# Supplementary Note: Substitutions in a Three-Helix Minibinder Against an EF-Hand Domain-Containing Protein

## Target, site and starting design

The target is an EF-hand domain-containing protein from the Terrabacteria group, and the sequence used here may be one domain of it. EF-hands are helix-loop-helix motifs that typically bind calcium.

Target sequence: MQIILEVPEILGEKLQQLGDRLPEALDRALRELAPAETISYQDDRQIVELLASQPSPEEILAIRPTPALQARMSQLLDRNKSGTLSAKEEVELDRYLLLEHWVRLAKAHAYKRLQTEA

The site is helical. Its centre is a stretch from Leu97 to Gln115 that mixes greasy residues (Leu97, Leu98, Leu105, Ala108, Leu114), the aromatic Tyr111, and charged or polar ones (Glu100, His101, Arg104, Lys107, Lys112). Met73, Leu77, Asn80, Leu93 and Asp94 extend it at one end.

The binder is a 91-residue minibinder.

Starting design: SREQRYLKRRIKEVLRELRELARDMGGAFRRAADAVEDVVEKKPLSVRQLRVGLDQLEQDLEAAKSLGPERREEFLALVGEAFERFVEVYQ

This is the structural model for those sequences.
Amino acid sequence: MQIILEVPEILGEKLQQLGDRLPEALDRALRELAPAETISYQDDRQIVELLASQPSPEEILAIRPTPALQARMSQLLDRNKSGTLSAKEEVELDRYLLLEHWVRLAKAHAYKRLQTEA
Amino acid sequence: SREQRYLKRRIKEVLRELRELARDMGGAFRRAADAVEDVVEKKPLSVRQLRVGLDQLEQDLEAAKSLGPERREEFLALVGEAFERFVEVYQ
């Protein structure tokens, strides 16, 4: 099967540098993108659902906030810096920081499992 | 208060242990930990905020100690990112 894409010149040069390794690189990238897309969280409910699904250590390490959550956290941090953060927004920001802590500890356990798995 | 001073002292002790574990990682973690310590010293954090922070730091320290060198560095990089975010919130 042949696929034809228009890409930025810089990306095209990088793809050409891969040569015969391009199929392998694409396969790896597609695997990484798929797990990342299915392992994103927007809120605490989604984190609970992800962790309750009994993910592999590798899946846990791929857990990350959605782009929308990252943007919201950045907005809250900017408002905090400028002194315009409301009381409700303080609670929201504190919640996101707590979620990061939980995810960090889950990743610590995933690292530990990887060390003991032969 | 006396409790606040105690909690700040404990936080500095845990940060020192974390910096020791991160000794071979270069300067980024140390700078992040130093910035956290500066915030803890200079900002009017409540007893509740200090307790939550200390509990989280102790959990991070325990987790880091349970890991071998390679995975410890990966985990401590995540801790360093959390430190930078903490500083952004409270400075």
């Amino acid at each position: 099967m042949q696929i034809i894409l228009e890409v930025p010149e810089i990306l095209g040069e990088k793809l050409q540098q891969l040569g015969d390794r391009l199929p392998e690189a694409l396969d790896r990238a597609l695997r990484e993108l798929a797990p990342a897309e299915t392992i994103s969280y927007q809120d605490d409910r989604q984190i609970v659902e992800l962790l309750a699904s009994q993910p592999s250590p590798e899946e846990i390490l791929a857990i990350r906030p959605t782009p929308a959550l990252q943007a919201r956290m950045s907005q809250l941090l900017d408002r905090n810096k400028s002194g315009t953060l409301s009381a409700k927004e303080e609670v929201e920001l504190d919640r996101y920081l707590l979620l990061e802590h939980w995810v960090r500890l889950a990743k610590a356990h995933a690292y530990k499992r990887l060390q003991t798995e032969a | 208060s006396r409790e606040q001073r105690y909690l700040k002292r404990r936080i500095k002790e845990v940060l020192r242990e974390l910096r020791e574990l991160a000794r071979d990682m270069g300067g980024a973690f140390r700078r992040a930990a130093d910035a956290v310590e500066d915030v803890v010293e200079k900002k009017p954090l409540s007893v509740r905020q200090l307790r939550v922070g200390l509990d989280q730091l102790e959990q991070d320290l325990e987790a880091a100690k349970s890991l071998g060198p390679e995975r410890r560095e990966e985990f401590l990089a995540l801790v360093g990112e959390a430190f930078e975010r903490f500083v952004e919130v409270y400075q």

Helix 3 of the binder supplies Gln56, Gln59 and Asp60, which face target His101, Leu105 and Arg104. A loop carrying Leu67 and Gly68 reaches target Tyr111, Lys112 and Gln115. Helix 4 runs along the rest of the site, with Arg71, Glu74, Phe75, Leu78, Arg85, Glu88 and Val89 all in contact.

Every structure and every binding effect below comes from computation; nothing was measured. Each mutant is compared with the parent, meaning the best design up to that point, and replaces it only if it is predicted to bind better.

## Gln56Glu with Phe75Glu

Gln56Glu and Phe75Glu together — predicted call: far worse. The parent is kept. In the parent, Gln56 on helix 3 lies against target His101, while Phe75 on helix 4 covers Arg104, Ala108 and Tyr111. The mutant has no reliably modelled pose, so its contacts cannot be compared. A likely factor is the loss of the broad aromatic surface at 75, but the two substitutions are not separated.

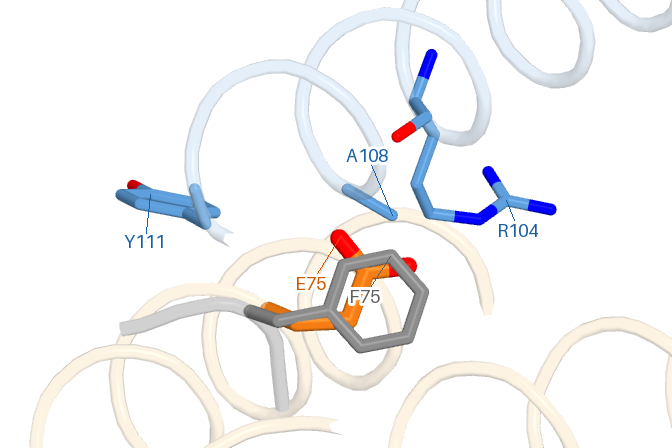
Phe75Glu laid onto the parent's pose, with the old side chain in gray, the new one in orange, and target residues Arg104, Ala108 and Tyr111 in blue. In every panel, a dashed line is a polar contact in that particular model; the text follows the consensus of the predictions, so the two can differ.

## Ala77Lys

Relative to the parent, Ala77Lys is predicted to bind better, and it is carried forward. Residue 77 is on helix 4, and neither the alanine nor the lysine makes a steady contact with the target. The contacts therefore do not explain the gain. What the mutant does show is that a long, positively charged side chain is accepted at this position.

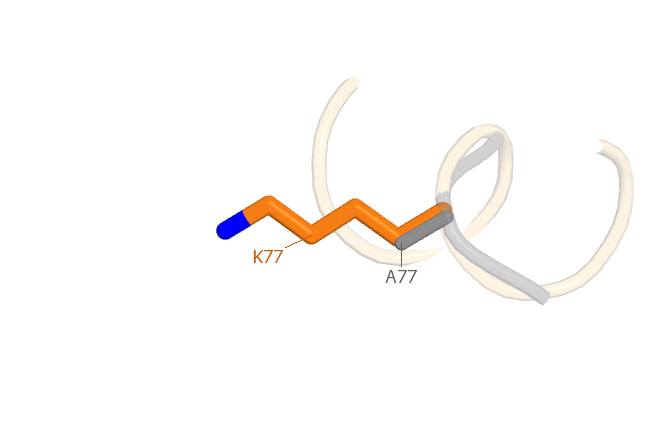
Ala77Lys on binder helix 4, where no target residue is close enough to be drawn.

## Phe75Tyr with Ala82Gly

After Phe75Tyr and Ala82Gly, both on helix 4, the predicted affinity for the target is higher, and both substitutions enter the parent. Tyr75 keeps the contacts of Phe75 with target Arg104, Ala108 and Tyr111, so the aromatic surface is preserved with a hydroxyl added. Residue 82 is only marginally near Arg104, before and after. Elsewhere, Val89 gains a contact with target Leu97. Nothing here shows which substitution brings the improvement.

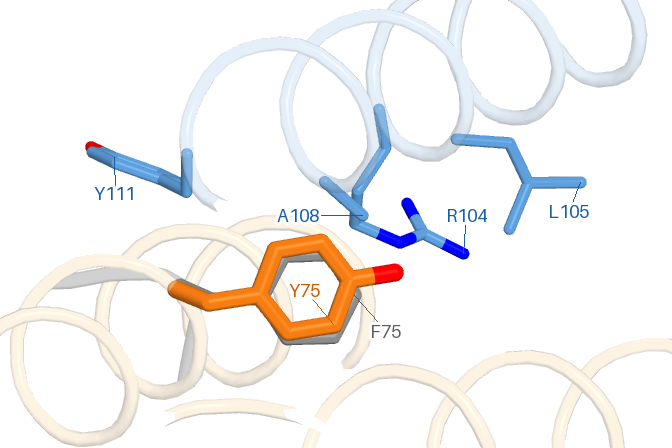
Phe75Tyr beside target residues Arg104, Leu105, Ala108 and Tyr111.

## Tyr75Leu

Once Tyr75Leu is made, the interaction with the target is predicted to be severely undermined, and the parent stands. This is a single substitution, so the effect belongs to position 75. Tyrosine covers target Arg104, Ala108 and Tyr111; with leucine, the model finds no trustworthy pose. Leucine is also hydrophobic, so greasiness alone seems insufficient. The inference is that this spot needs the larger, flat surface of an aromatic ring.

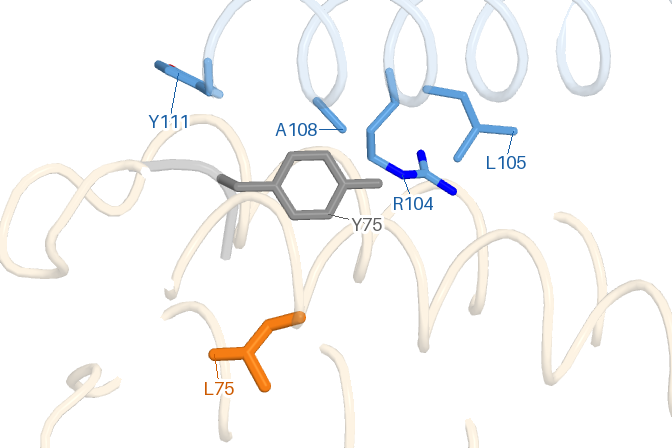
Tyr75Leu laid onto the parent's pose, with target residues Arg104, Leu105, Ala108 and Tyr111.

## Gln59Asn with Leu67Asn

Gln59Asn and Leu67Asn together — predicted call: worse. The parent is unchanged. On helix 3, Asn59 still touches target Leu105 but loses the hydrogen bond that Gln59 makes to His101, perhaps because its side chain is shorter. In the loop, Leu67 rests on Tyr111, Lys112 and Gln115; Asn67 keeps only Lys112 among these, and its side chain hydrogen-bonds to the backbone of Ala108 and Lys112. A hydrogen bond from Glu74 to Tyr111 also disappears. The new polar contacts do not make up for the losses, though the share of each substitution is unknown.

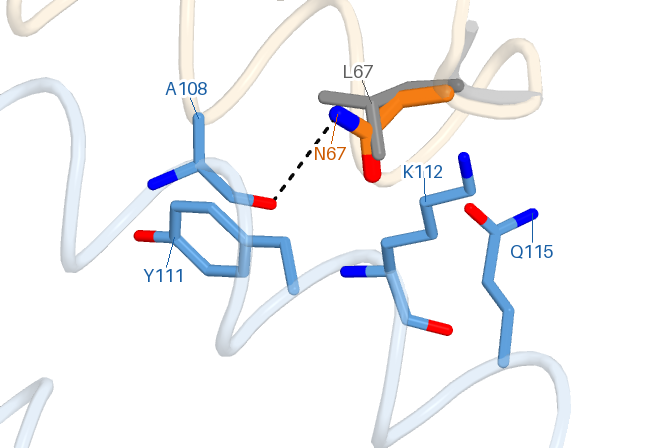
Leu67Asn in the binder loop, near target residues Ala108, Tyr111, Lys112 and Gln115.

## Gln56Tyr with Tyr75Leu

Relative to the parent, the mutant with Gln56Tyr and Tyr75Leu is predicted to bind far worse, and it is set aside. Tyr56 on helix 3 keeps the contact with target His101 and adds one with Leu98. On helix 4, Leu75 holds on to Ala108 and Tyr111 but gives up Arg104, and the hydrogen bond from Glu74 to Tyr111 is lost as well. Tyr75Leu alone has already been predicted to be far worse, so the added ring at 56 evidently does not rescue it.

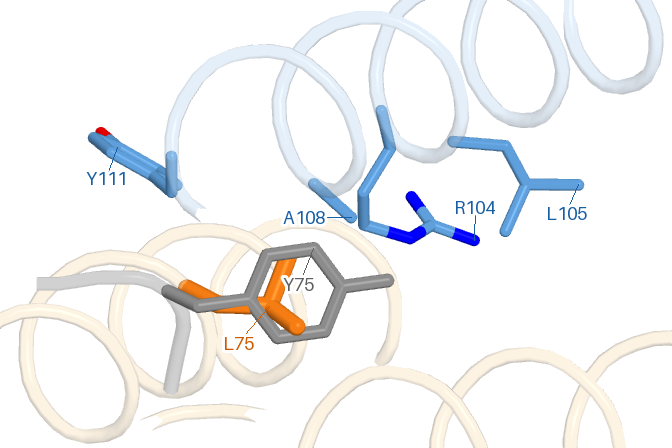
Tyr75Leu, from the mutant that also carries Gln56Tyr, with target residues Arg104, Leu105, Ala108 and Tyr111.

## Leu67Ile with Arg85Gln

After Leu67Ile and Arg85Gln, the predicted affinity for the target is lower, and the parent remains. Ile67 in the loop still sits on target Tyr111 and picks up Ala108, but it leaves Lys112 and Gln115. On helix 4, Arg85 contacts Met73 and Leu97 and forms a salt bridge with Glu100. Gln85 keeps Leu97, loses Met73, and has only a hydrogen bond to Glu100. Swapping a charged pair for a neutral one may contribute, but the two changes are not told apart.

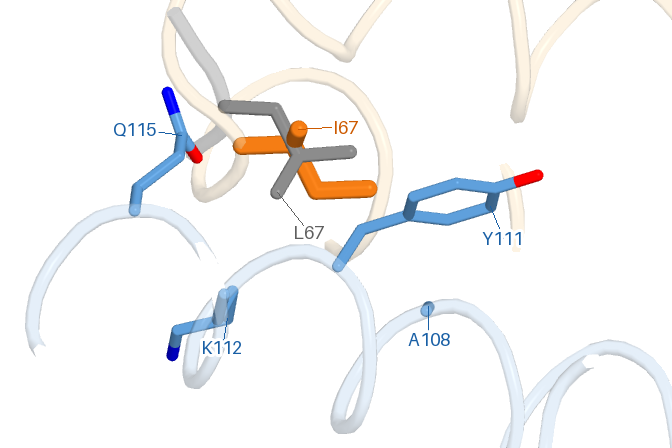
Leu67Ile in the binder loop, near target residues Ala108, Tyr111, Lys112 and Gln115.

## Ser66Thr

Once Ser66Thr is made, the interaction with the target is predicted to be preserved about as in the parent, which is retained. Residue 66 closes helix 3 and lies at the fringe of the site, with only marginal contact to target Lys112 and Gln115 in either form. The extra methyl group of threonine adds no clear contact. The hydrogen bond from Glu74 to Tyr111 vanishes here too, without a noticeable predicted cost.

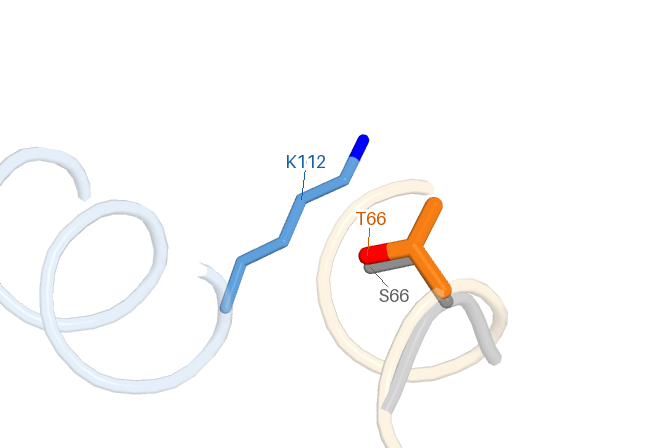
Ser66Thr at the end of binder helix 3, with target residue Lys112.

## Arg71Tyr with Tyr75Phe

Arg71Tyr and Tyr75Phe together, both on helix 4 — predicted call: better. Both are carried forward, which returns position 75 to its original phenylalanine. Tyr71 touches the same target residues as Arg71 did: Tyr111, Leu114 and Gln115. Phe75 likewise keeps Arg104, Ala108 and Tyr111. The backbone of Ser66 gains a hydrogen bond to Gln115, while Glu74 loses its hydrogen bond to Tyr111 and Arg85 its contact with Met73. An aromatic ring may suit the Tyr111 and Leu114 surface better than a charged chain, but the gain cannot be assigned to either substitution.

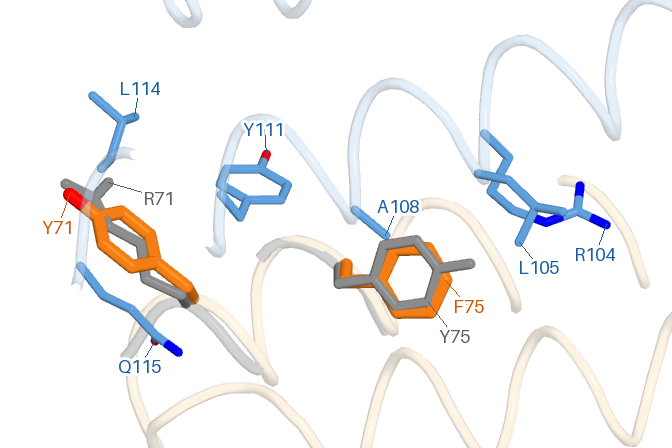
Arg71Tyr and Tyr75Phe on binder helix 4, with target residues Arg104, Leu105, Ala108, Tyr111, Leu114 and Gln115.

## Leu67Ser with Glu88Gln

Relative to the parent, the mutant with Leu67Ser and Glu88Gln is predicted to bind worse, so the parent stays. Leu67 rests on target Tyr111 and Lys112; Ser67 has no steady contact at all. Gln88 on helix 4 still lies against Leu77, as Glu88 does. On helix 3, Gln59 trades its hydrogen bond to His101 for simple contact, and Asp60 gains a hydrogen bond to the same residue. The backbone hydrogen bond from Ser66 to Gln115 is lost. Serine's small, polar side chain is the likelier weakness, though the pair is not separated.

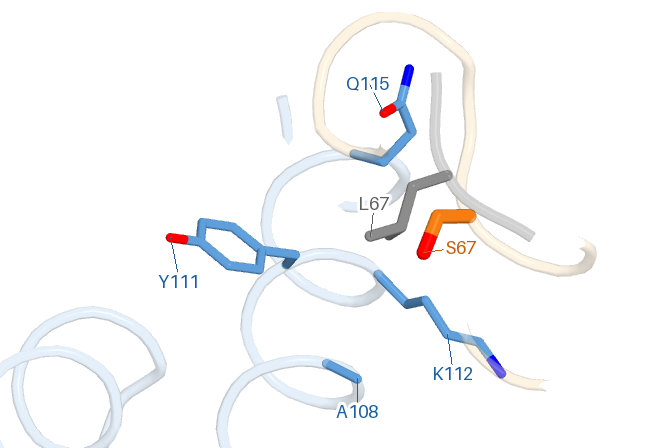
Leu67Ser in the binder loop, near target residues Ala108, Tyr111, Lys112 and Gln115.

## Asp60Pro with Leu67Glu

After Asp60Pro and Leu67Glu, the predicted affinity for the target is far lower, and the parent is kept. Asp60 on helix 3 forms a salt bridge with target Arg104, and Leu67 covers Tyr111 and Lys112. The mutant yields no dependable pose. Proline is a poor fit within a helix and cannot supply the lost charge, so it may disturb helix 3 itself. Leu67Glu also removes a hydrophobic side chain, and either change could matter.

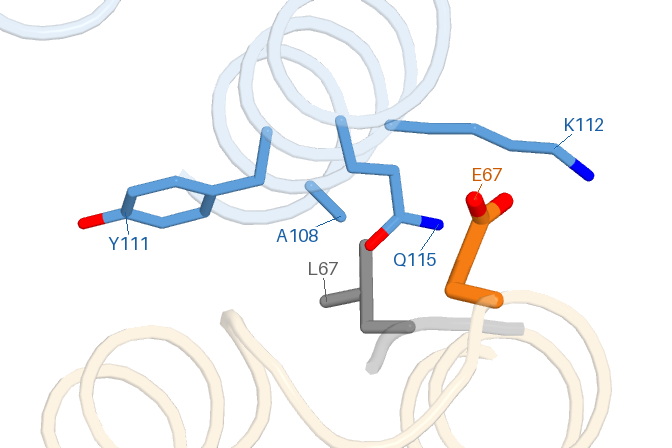
Leu67Glu laid onto the parent's pose, with target residues Ala108, Tyr111, Lys112 and Gln115.

## Leu78Val with Glu88Leu

Once Leu78Val and Glu88Leu are made, both on helix 4, the interaction with the target is predicted to be about as strong as in the parent, which is retained. The smaller Val78 keeps Arg104 but loses Lys107. Leu88 stays on Leu77, and its backbone hydrogen-bonds to Asn80. Nearby, Val79 gains Arg104 and Tyr90 a hydrogen bond to Asp94, while Arg85 shifts from Leu77 and Leu97 towards Glu100. Small gains and losses seem to balance.

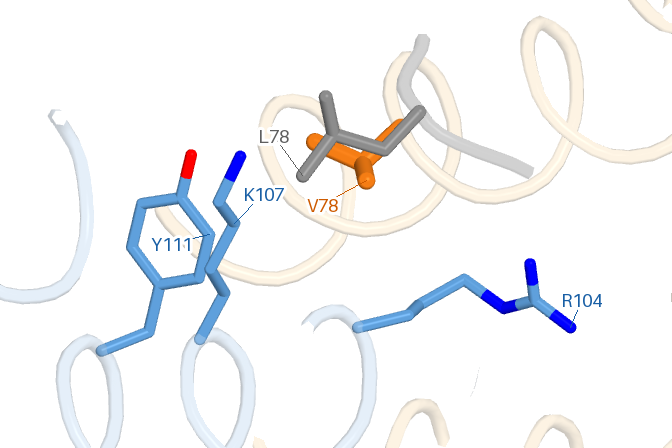
Leu78Val on binder helix 4, with target residues Arg104, Lys107 and Tyr111.

## Leu78Arg with Arg85Asp

Leu78Arg and Arg85Asp together — predicted call: far worse. The parent is unchanged. Arg78 still touches target Arg104 and Lys107, but it now sets a positive charge close to Lys107. Asp85 loses Leu77 and Leu97 and replaces a salt bridge to Glu100 with a negative charge near that same residue. The backbone hydrogen bond from Ser66 to Gln115 also goes. Repulsion between like charges is a reasonable explanation, with the two sites' shares unresolved.

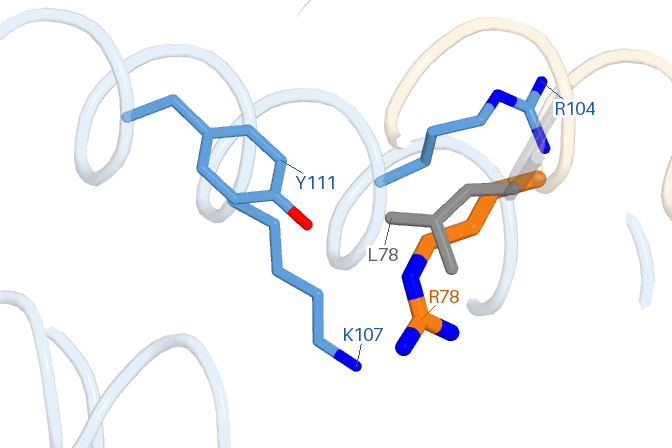
Leu78Arg on binder helix 4, with target residues Arg104, Lys107 and Tyr111.

## Leu67Val

Relative to the parent, Leu67Val is predicted to bind about the same, and it is not carried forward. Val67 keeps target Tyr111 and exchanges Lys112 for Ala108. The backbone hydrogen bonds from Ser66 and Gly68 to Gln115 both drop out, apparently without much predicted cost. As a single substitution, this suggests that a somewhat smaller hydrophobic side chain still serves in the loop.

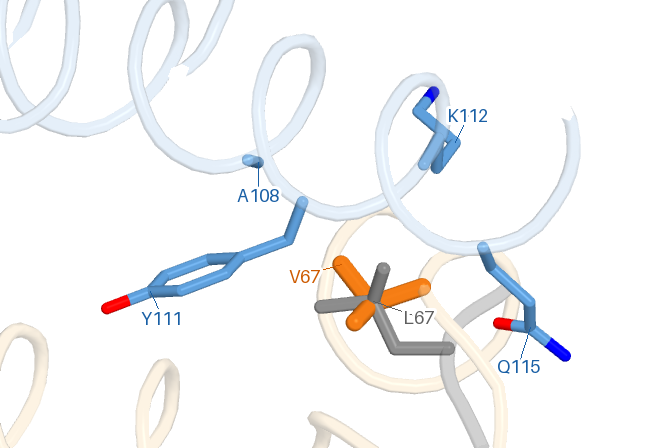
Leu67Val in the binder loop, near target residues Ala108, Tyr111, Lys112 and Gln115.

## Gln59Glu with Glu88Arg

After Gln59Glu and Glu88Arg, the predicted affinity for the target is about the same, and the parent remains. Glu59 on helix 3 keeps both the hydrogen bond to target His101 and the contact with Leu105. Arg88 on helix 4 stays on Leu77 and adds a salt bridge with Asp78, an attraction of opposite charges, plus a backbone hydrogen bond to Asn80. Arg85 moves from Leu77 to Glu100, and Tyr90 gains a hydrogen bond to Asp94. Why these additions bring no predicted gain is not evident from the contacts.

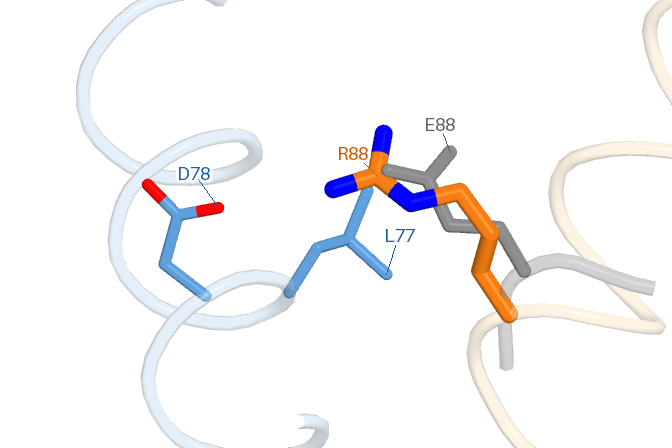
Glu88Arg on binder helix 4, with target residues Leu77 and Asp78.

## Arg23Lys with Asp60Gln

Once Arg23Lys and Asp60Gln are made, the interaction with the target is predicted to be preserved at about the parent's level, and the parent stands. Residue 23, in a loop, has no steady target contact in either form. Gln60 on helix 3 replaces the salt bridge to target Arg104 with a hydrogen bond and adds contact with His101. Leu78 gains a backbone hydrogen bond to Arg104, and Tyr90 a hydrogen bond to Asp94. A polar side chain that still reaches Arg104 may be enough here.

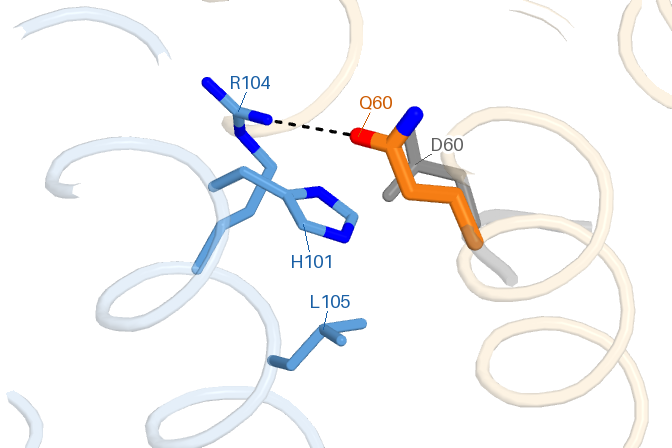
Asp60Gln on binder helix 3, with target residues His101, Arg104 and Leu105.

## Tyr71His with Val89Trp

Tyr71His and Val89Trp together, both on helix 4 — predicted call: worse. The parent is kept. His71 retains target Tyr111 but loses Leu114 and Gln115. Trp89 preserves the backbone hydrogen bond to Asn80 and the contacts with Leu93 and Leu97, and adds Asp94. Val79 gains Arg104, whereas Ser66 loses its backbone hydrogen bond to Gln115 and Arg85 its contact with Leu77. The reduced reach of the smaller ring at 71 may be to blame, but Val89Trp is not cleared.

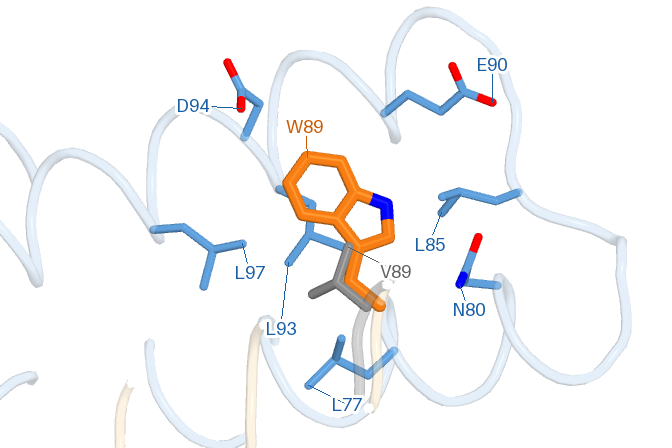
Val89Trp on binder helix 4, with target residues Leu77, Asn80, Leu85, Glu90, Leu93, Asp94 and Leu97.

## Ala63Gly with Gly68Asn

Relative to the parent, the mutant with Ala63Gly and Gly68Asn is predicted to bind about the same, and neither substitution is adopted. Ala63 on helix 3 only grazes target Ala108, and Gly63 loses even that. In the loop, residue 68 hydrogen-bonds to Gln115 through its backbone, so the bond can survive a change of side chain, as it does with Asn68. Ser66 gains contact with Lys112.

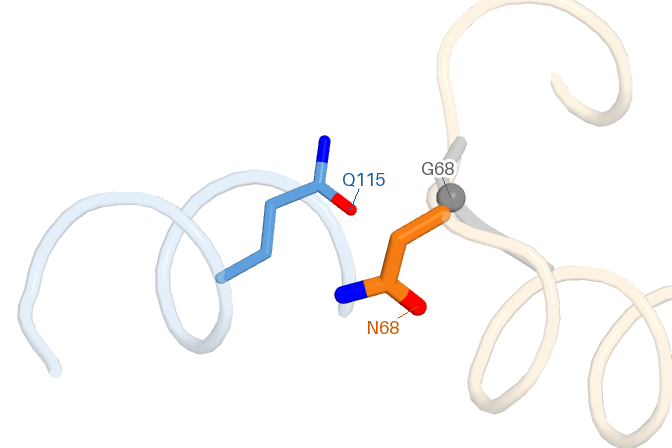
Gly68Asn in the binder loop, with target residue Gln115.

## Final design

The best design overall is the parent formed by Arg71Tyr and Tyr75Phe. It differs from the starting design by Arg71Tyr, Ala77Lys and Ala82Gly, and is predicted to bind far better than it, with a confidently modelled interface.

Final design: SREQRYLKRRIKEVLRELRELARDMGGAFRRAADAVEDVVEKKPLSVRQLRVGLDQLEQDLEAAKSLGPEYREEFLKLVGEGFERFVEVYQ

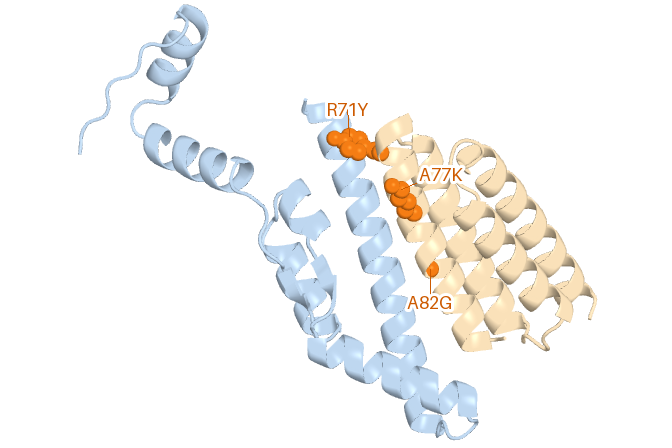
The whole final complex, with the target in pale blue, the binder in pale orange, and the side chains that differ from the starting design as orange spheres.

## What this target wants from a binder

The predictions favor an aromatic residue at binder position 75, against target Arg104, Ala108 and Tyr111. Phenylalanine and tyrosine both serve; leucine fails on its own, and glutamate fails alongside a second substitution. At 71, tyrosine appears in the best design and reaches Tyr111, Leu114 and Gln115, but its advantage over arginine or histidine is never isolated.

Loop position 67 favors a hydrophobic side chain over Tyr111. Valine matches leucine, while the mutants with asparagine, serine or glutamate all fare worse, each with a partner substitution. Isoleucine also appears in a weaker mutant, where Arg85Gln may be responsible.

At 85, the predictions favor arginine, which pairs with target Glu100; the glutamine and aspartate mutants are both weaker, again in combinations. Position 78 appears to accept leucine or valine, and a positive charge beside Lys107 is best avoided. Position 60 tolerates glutamine in place of aspartate near Arg104, but proline there is a risk.

Other positions look more forgiving. Residue 88 accepts leucine or arginine against Leu77, 59 accepts glutamate near His101, and 66 and 68 tolerate modest changes. Lysine at 77 is favored on its own evidence, though no contact explains why. In short, the predictions favor aromatic and hydrophobic cover over the Ala108 and Tyr111 surface, flanked by charges that complement the target's own.